Engineer: The target is a bacterial VapC family toxin from a type II toxin-antitoxin system.

Target sequence: MKGKMPGTYLLDTAPLIYLMSNEDSVPSAVRRELADPGSEVFYSQISLWEIQIKYQLGKLPMSDEPAVVLPRELARYGFTKLDLTDAGIFGLSRLPSVHRDPFDRLLIVQAKLTGSTLVSPDKIFSKYPITIFW

Starting minibinder: QPPTEEERRAMESLRTLFEDLVIYLTGGGDGDEPEFADDETEELILRIVVQFPDNMAAAVELESIRRFIEAQKREYEAKLEAVRRRRRQ

Here is the predicted structure of the unmutated complex.
């Protein structure tokens, strides 16, 4: 019944963590779209860095080290890794100065470069020229 | 060869990104300077920040940008060593 429009999605770090630890924190409509085989779902190298850093600071409880958990869970979901590139670095200088979170700013650039919809609950992203889905 | 104007802007954005990373890791804040709770916390954060340029440098093909990232790493390594010296007192 529901018409599925193929989509290209980039996960913010928080939804990625939710999917691995408490998927009920992700709206059911979002989970269905991410699971649709017609959807192309990216996760960023940036999010892997942020997860590792939060783990090292003791701010992210995990059942095991990120190096063990992340490859297993990402493979299980079938998400595609999106690497940072030179173009992403150049794109930083073109972003408006809305907020200073370095991980968010790099994710926004990646979403723009790939034409991806950013999957995030954070309303701050609506202040940037990107499409948000939550 | 001298960097292009686009490369210079990218370098400035990267410098700001690393500065903002340090501030972000202290728990955020409105200021332009990080405020560390103690020397142990400062050392932990700086150890993390020193590792971050290696990840970025691996992703970057342009030599001028890579060299800049490596120089940023050295600046943070110096800050880390300074904290370690304070803690040995």
């Amino acid at each position: 019944m529901k018409g599925k429009m193929p989509g290209t999605y980039l996960l913010d770090t928080a939804p990625l963590i939710y999917l691995m630890s408490n998927e009920d924190s992700v709206p059911s409509a979002v989970r269905r779209e991410l699971a649709d085989p017609g959807s192309e779902v990216f996760y960023s190298q940036i999010s892997l860095w942020e997860i590792q850093i939060k783990y090292q600071l003791g701010k992210l409880p995990m059942s095991d080290e990120p190096a063990v958990v992340l490859p297993r869970e990402l493979a299980r979901y079938g998400f595609t890794k999106l690497d940072l590139t030179d173009a992403g670095i150049f794109g930083l200088s073109r972003l408006p100065s809305v907020h200073r979170d370095p991980f968010d700013r790099l994710l926004i650039v990646q979403a723009k470069l790939t034409g991806s919809t950013l999957v995030s609950p954070d309303k701050i992203f609506s202040k940037y020229p990107i499409t948000i889905f939550w | 060869q001298p960097p292009t104007e686009e490369e210079r802007r990218a370098m400035e954005s990267l410098r700001t990104l690393f500065e903002d990373l340090v501030i972000y890791l202290t728990g955020g804040g409105d200021g332009d300077e990080p405020e560390f709770a103690d020397d142990e916390t400062e050392e932990l954060i700086l150890r993390i920040v020193v590792q971050f340029p290696d990840n970025m440098a691996a992703a970057v093909e342009l030599e001028s940008i890579r060299r800049f990232i490596e120089a940023q790493k050295r600046e943070y390594e110096a800050k880390l060593e300074a904290v370690r010296r304070r803690r040995r007192q």

Analyst: Every structure and binding outcome here is predicted, not measured.

Engineer: The first mutant combines Tyr24Lys, Leu44Lys, Ala59Asn and Leu62Val. Tyr24 hydrogen-bonds to target Glu50 and touches Asp101, Pro102 and Phe103; the others meet target Leu57, Leu84, Asp86 and Phe90. Do these mutations disrupt association?

Analyst: No, predicted association is promoted, and this becomes the working design. Lys24 trades the hydrogen bond for a salt bridge with target Asp101, Asn59 shifts to target Asp83, and binder Ile65 reaches target Ile89. No single mutation can take the credit.

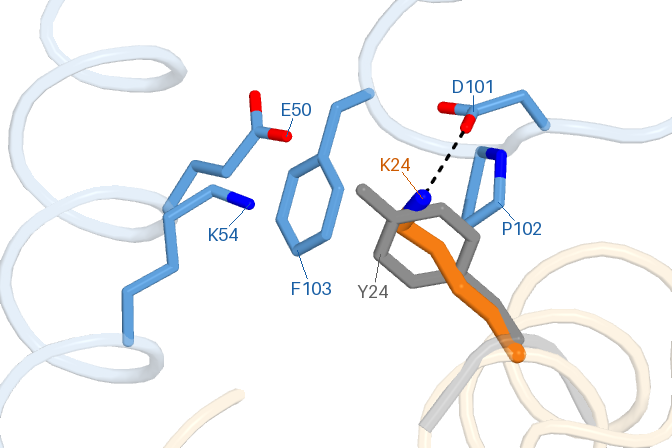
Tyr24Lys, with the old side chain gray, the new one orange, and target Glu50, Lys54, Asp101, Pro102 and Phe103 blue. The close-ups each come from a single predicted structure, whose polar contacts are dashed; the discussion ignores those that don't recur across predictions.

Engineer: Gly29Lys and Lys79Glu change loop and third-helix residues without lasting target contacts. Do they improve recognition?

Analyst: No, predicted recognition worsens. Neither new residue engages the target, so contacts don't explain it.

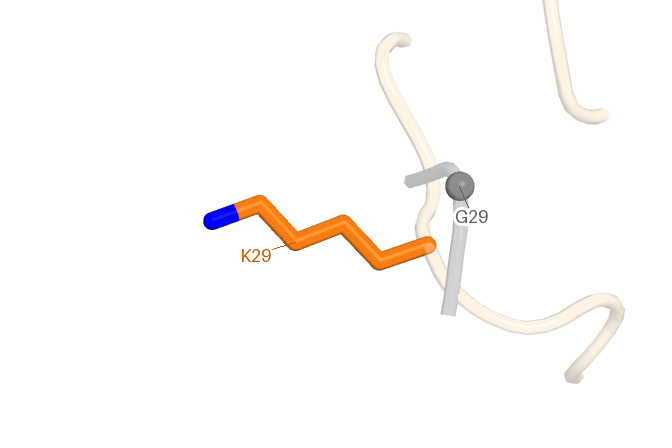
Gly29Lys, with no target residue near enough to draw.

Engineer: Loop residue Val60 touches target Ile89, while binder Gln72 has no partner. Should I expect Val60Ile with Gln72Glu to leave binding intact, or change it?

Analyst: Expect it roughly intact; the working design stays. The larger Ile60 adds target Thr85 and Asp86, but binder Ile65 loses target Ile89, perhaps an even trade.

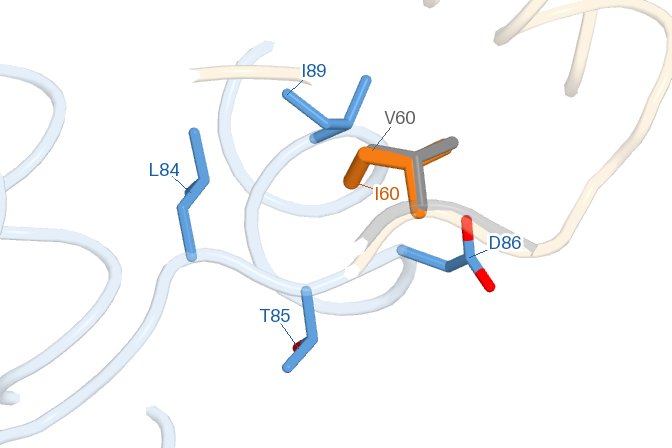
Val60Ile beside target Leu84, Thr85, Asp86 and Ile89.

Engineer: Glu7Lys, Leu14Phe, Val60Thr and Ile65Phe replace residues covering target Ile89 and Phe90. Do they make a better binder?

Analyst: No, a far worse one, as modelled. Thr60 hydrogen-bonds to target Asp86, but binder positions 6, 7, 62 and 65 all loosen from target Phe90. Uncovering that hydrophobic ring is probably costly.

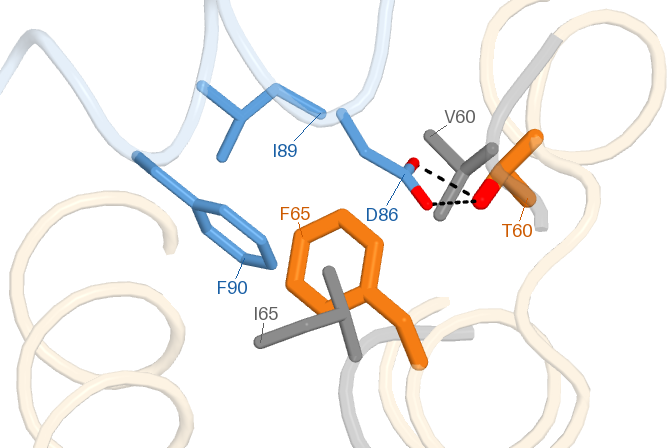
Ile65Phe and Val60Thr beside target Asp86, Ile89 and Phe90.

Engineer: Binder Leu25 grazes target Ile53 and Leu57, and binder Gly31 grazes target Arg100. Do Leu25Met and Gly31Glu disrupt association?

Analyst: Yes, predicted association is disrupted. Met25 sits more firmly on both partners, but binder Phe52 loses target Phe103, which may outweigh that. Glu31 forms no salt bridge.

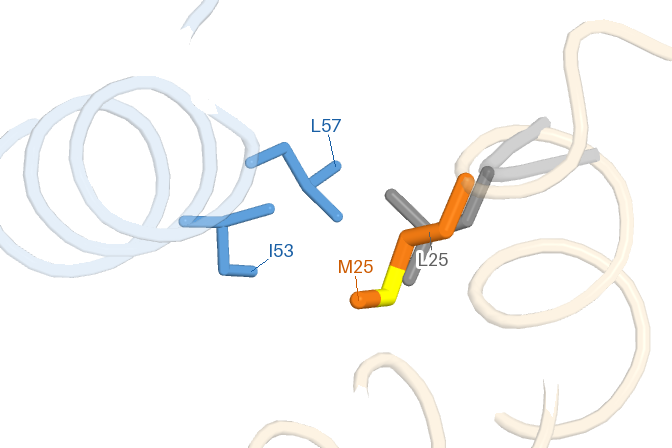
Leu25Met beside target Ile53 and Leu57.

Engineer: Next come Ala10Val, Leu17Met, Phe52Pro and Glu61Gln. The originals respectively meet target Phe90; Leu92, Pro102 and Leu106; Trp49 and Phe103; and Asp86. Does recognition improve?

Analyst: No, computed recognition worsens greatly. Met17 keeps its partners, but Pro52 loses Phe103, and binder Leu21 and Lys24 leave Pro102. Proline removes an aromatic ring and may also distort the second helix.

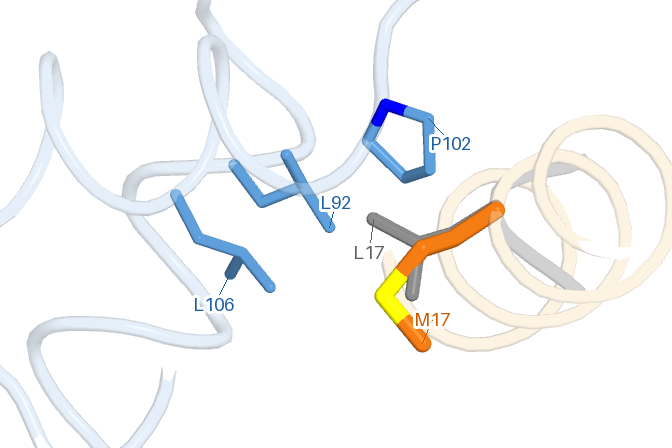
Leu17Met beside target Leu92, Pro102 and Leu106.

Engineer: Binder Ser13 rests against target Leu92 and Ser93, while binder Pro53 has no stable contact. Should Ser13Ala with Pro53Ala leave binding intact, or change it?

Analyst: Change it for the better, by prediction, and both join the working design. Ala13 keeps the same partners and Ala53 has none. Binder Met56 gains target Ile89, while binder Asn59 touches target Leu84 and hydrogen-bonds to Gln45. Alanine favors helices more than serine or proline, so either mutation may steady its helix.

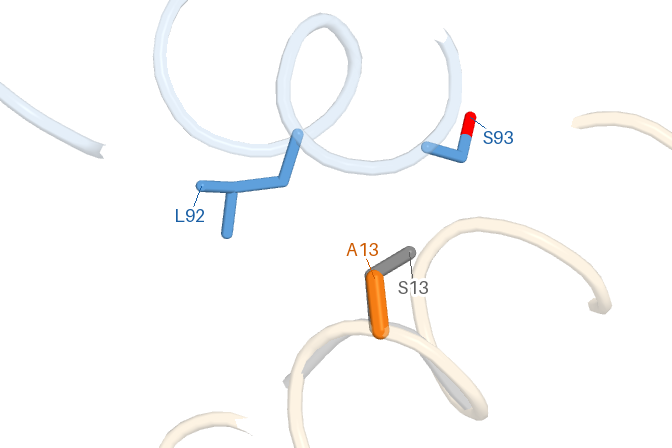
Ser13Ala beside target Leu92 and Ser93.

Engineer: Leu25 skims target Ile53 and Leu57, and Phe52 lies against target Trp49 and Phe103. Do Leu25Val and Phe52Asp make a better binder?

Analyst: No, the prediction is a much worse one. Val25 contacts Ile53 and Phe103, but Asp52 retains only Trp49. A carboxylate probably suits this aromatic patch poorly, since burying a charge strips away its water.

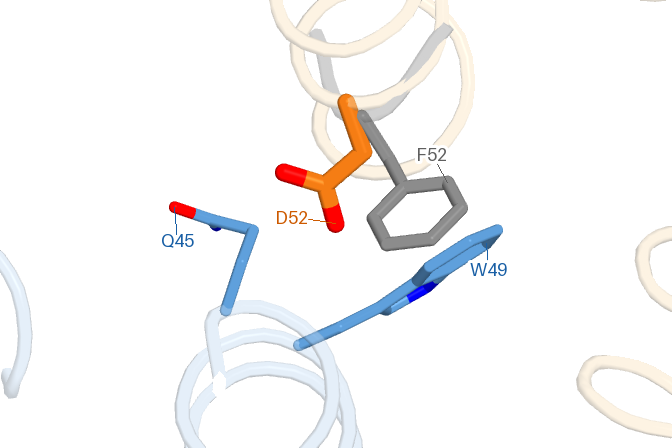
Phe52Asp beside target Gln45 and Trp49, with the old binder overlaid on the new pose.

Engineer: Consider Leu17Tyr, Asp32Ser, Lys44Ile and Val60Phe. Leu17 nestles among target Leu92, Pro102 and Leu106, Lys44 meets target Leu57, and the others brush target Arg100, Asp86 and Ile89. Is association disrupted?

Analyst: Yes, modelled association weakens. Tyr17 hydrogen-bonds to the Pro102 backbone and Phe60 gains contacts, but Ile44 loosens from Leu57, and binder Met56 and Ile65 lose Ile89. The added rings may displace useful packing.

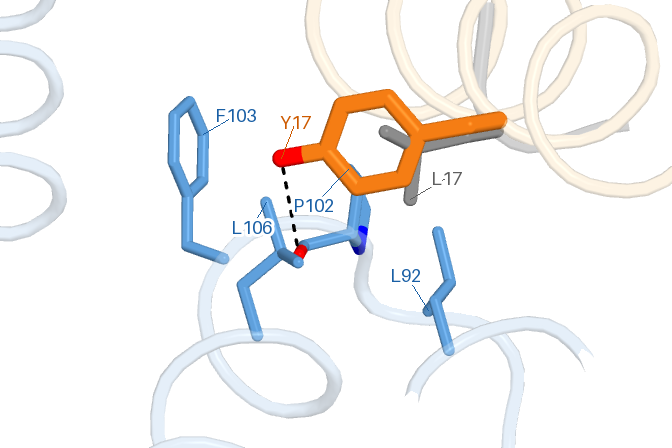
Leu17Tyr beside target Leu92, Pro102, Phe103 and Leu106.

Engineer: Now take Arg9His, Ala13Phe, Asn55Ser and Val60Ala. Ala13 touches target Leu92 and Ser93, Asn55 touches target Trp49, and the others make only glancing contact. Does recognition improve?

Analyst: No, predicted recognition falls sharply. Phe13 and Ser55 keep those partners, but binder Glu7 loses target Phe90, and binder Asn59 loses target Gln45 and Leu84. Bulk at position 13 might shift the binder.

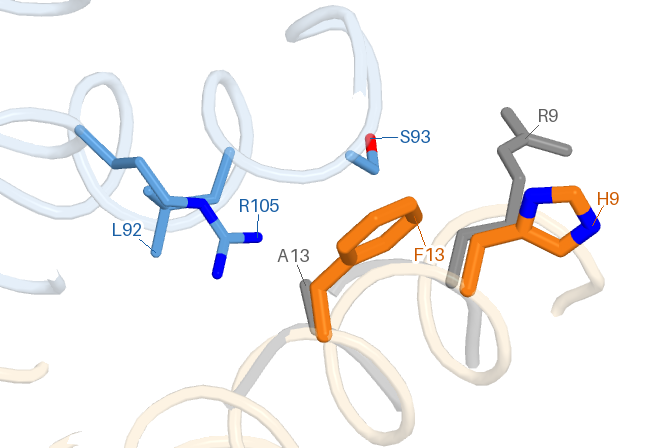
Ala13Phe and Arg9His beside target Leu92, Ser93 and Arg105.

Engineer: Binder Asp30 has no regular partner, and Ile69 just reaches target Ile89. Should Asp30Glu with Ile69Leu leave binding intact, or change it?

Analyst: Leave it about intact, by prediction, and neither is kept. Glu30 brushes target Arg100 and Leu69 remains marginal, as befits conservative changes at the rim.

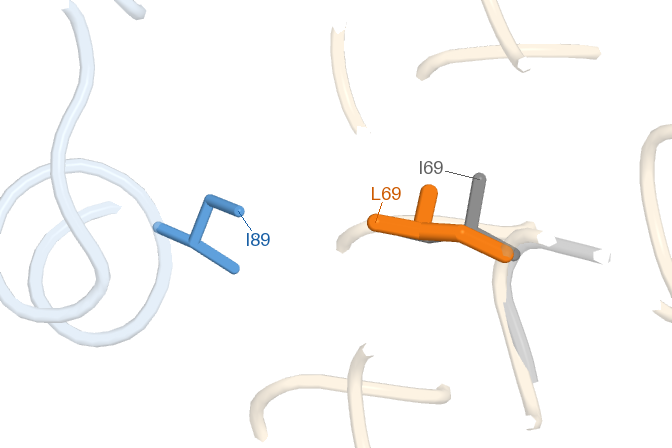
Ile69Leu beside target Ile89.

Engineer: Glu7 touches target Phe90, Leu17 sits by target Leu92, Asp20 salt-bridges to target Arg100, and Val60 is peripheral. Do Glu7Ile, Leu17Phe, Asp20His and Val60Asn make a better binder?

Analyst: No, a far worse one is predicted. Ile7 and Phe17 keep their partners, but mostly neutral His20 lacks the salt bridge. That may contribute, along with contacts lost by binder Asn59 and Ile65.

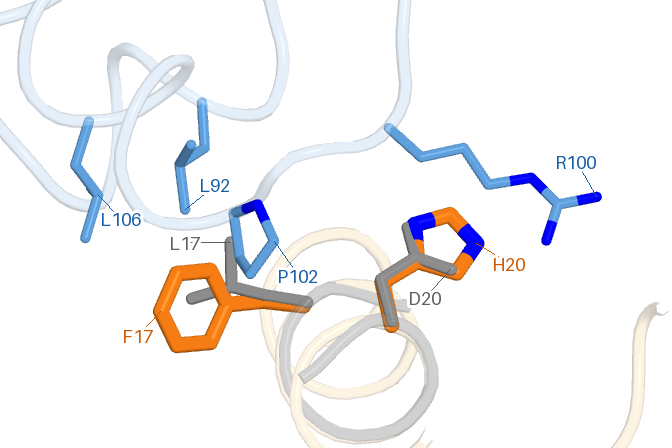
Leu17Phe and Asp20His beside target Leu92, Arg100, Pro102 and Leu106.

Engineer: Lys24 pairs with target Asp101, Val62 meets target Asp86 and Phe90, and binder Thr41 and Arg47 lack partners. Do Lys24Tyr, Thr41Glu, Arg47Glu and Val62Leu disrupt association?

Analyst: No, computed association is essentially unaffected, so the working design stands. Tyr24 replaces the salt bridge with hydrogen bonds to target Glu50 and Lys54, and Leu62 keeps Phe90. These reversions suggest the first mutant's gain need not have come from positions 24 and 62.

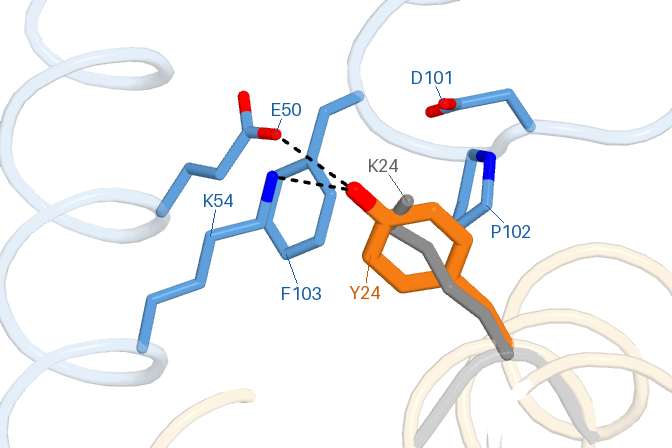
Lys24Tyr beside target Glu50, Lys54, Asp101, Pro102 and Phe103.

Engineer: Binder Glu6 and Val62 both touch target Phe90, and Glu6 salt-bridges to target Arg94. Should Glu6Gln with Val62Tyr leave binding intact, or change it?

Analyst: Expect it largely intact; neither is carried forward. Both still touch Phe90, and the lost salt bridge appears dispensable here. Tyr62 keeps a backbone hydrogen bond to target Asp86, which may explain that position's tolerance.

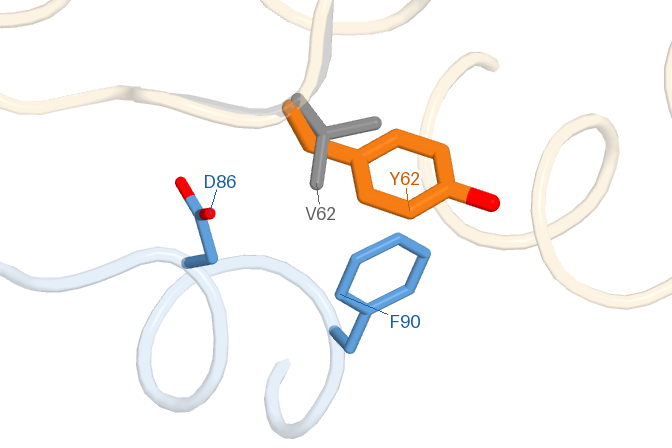
Val62Tyr beside target Asp86 and Phe90.

Engineer: Ala13Tyr and Leu17Met change first-helix neighbors that share target Leu92. Do they make a better binder?

Analyst: No, a worse one, as modelled. Both lose Leu92, and Met17 also loses target Leu106. Methionine kept those contacts in an earlier mutant, so the bulky tyrosine may be prying the helix away.

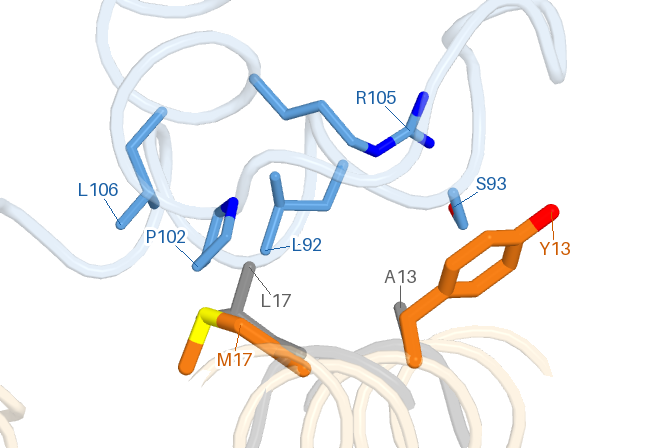
Leu17Met and Ala13Tyr beside target Leu92, Ser93, Pro102, Arg105 and Leu106.

Engineer: Glu7 and Ala10 touch target Phe90, while Leu25 and Val60 only skim the target. Do Glu7Lys, Ala10Val, Leu25Phe and Val60Phe improve recognition?

Analyst: No, predicted recognition worsens. Phe25 covers target Ile53, Leu57 and Phe103, and Phe60 also gains contacts. However, binder Glu6 and Lys7 leave target Phe90, and binder Leu21 and Lys24 leave target Pro102, losses that may matter more.

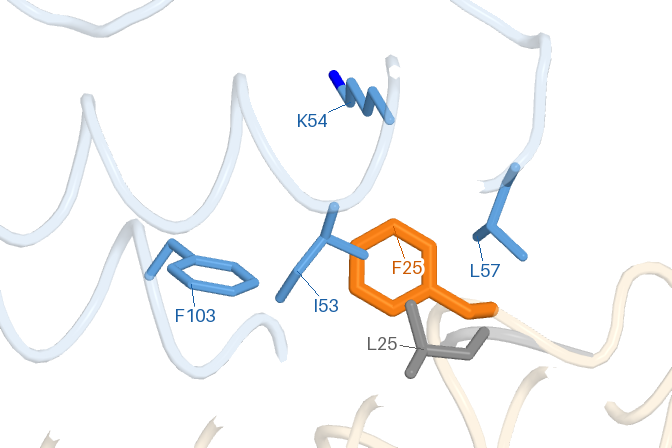
Leu25Phe beside target Ile53, Lys54, Leu57 and Phe103.

Engineer: Glu7, Ala13 and Asp32 lie by target Phe90, Leu92 and Arg100 respectively, and binder Glu61's backbone hydrogen-bonds to target Asp86. Do Glu7Asp, Ala13Val, Asp32Leu and Glu61Phe disrupt association?

Analyst: Yes, predicted association is severely disrupted. The binder cannot be placed reliably, so contacts offer no explanation.

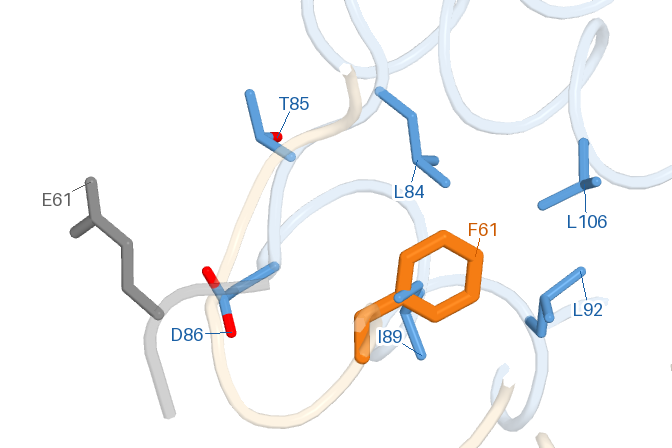
Glu61Phe, overlaid on the earlier design's pose, beside target Leu84, Thr85, Asp86, Ile89, Leu92 and Leu106.

Engineer: Which design comes out best?

Analyst: The one carrying Ser13Ala, Tyr24Lys, Leu44Lys, Pro53Ala, Ala59Asn and Leu62Val. It is predicted to bind far better than the start, with a confidently modelled interface.

Final sequence: QPPTEEERRAMEALRTLFEDLVIKLTGGGDGDEPEFADDETEEKILRIVVQFADNMAANVEVESIRRFIEAQKREYEAKLEAVRRRRRQ

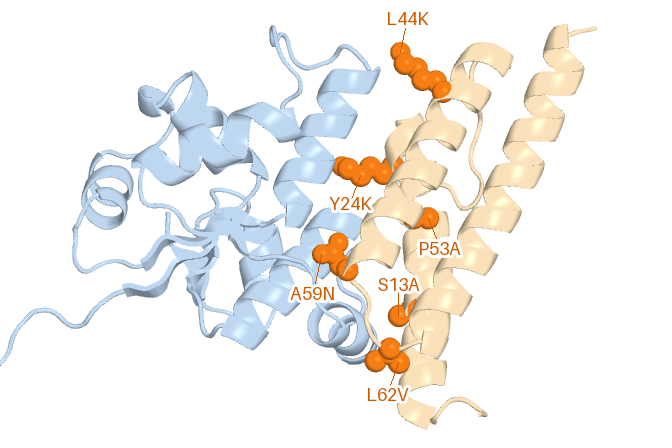
The final complex, with the target pale blue, the binder pale orange and the mutated side chains as orange spheres.

Engineer: What does this target want from a binder?

Analyst: The predictions favor closely fitted hydrophobic packing with polar edges. On the first helix, that means small Ala13 against target Leu92, Leu14 against target Ile89, and Leu17 and Leu21 across target Leu92, Pro102, Phe103 and Leu106. Acidic Asp20 pairs with target Arg100, and position 24 accepts lysine or tyrosine, both able to pack while offering a polar tip. Binder Glu6, Glu7, Ala10, Val62 and Ile65 surround target Phe90.

On the second helix, they favor aromatic Phe52 against target Trp49 and Phe103, alanine at 53, hydrophobic Met56 against target Leu84 and Ile89, and Asn59 bonding to target Gln45. The following loop holds target Asp86 through its backbone.

They disfavor larger residues at binder position 13, proline or aspartate at 52, and the replacements tried for Glu7, Leu17, Asp20 and Leu25, although each came with other mutations and blame is uncertain. Extra contacts from bulky rings do not appear to repay the packing lost elsewhere.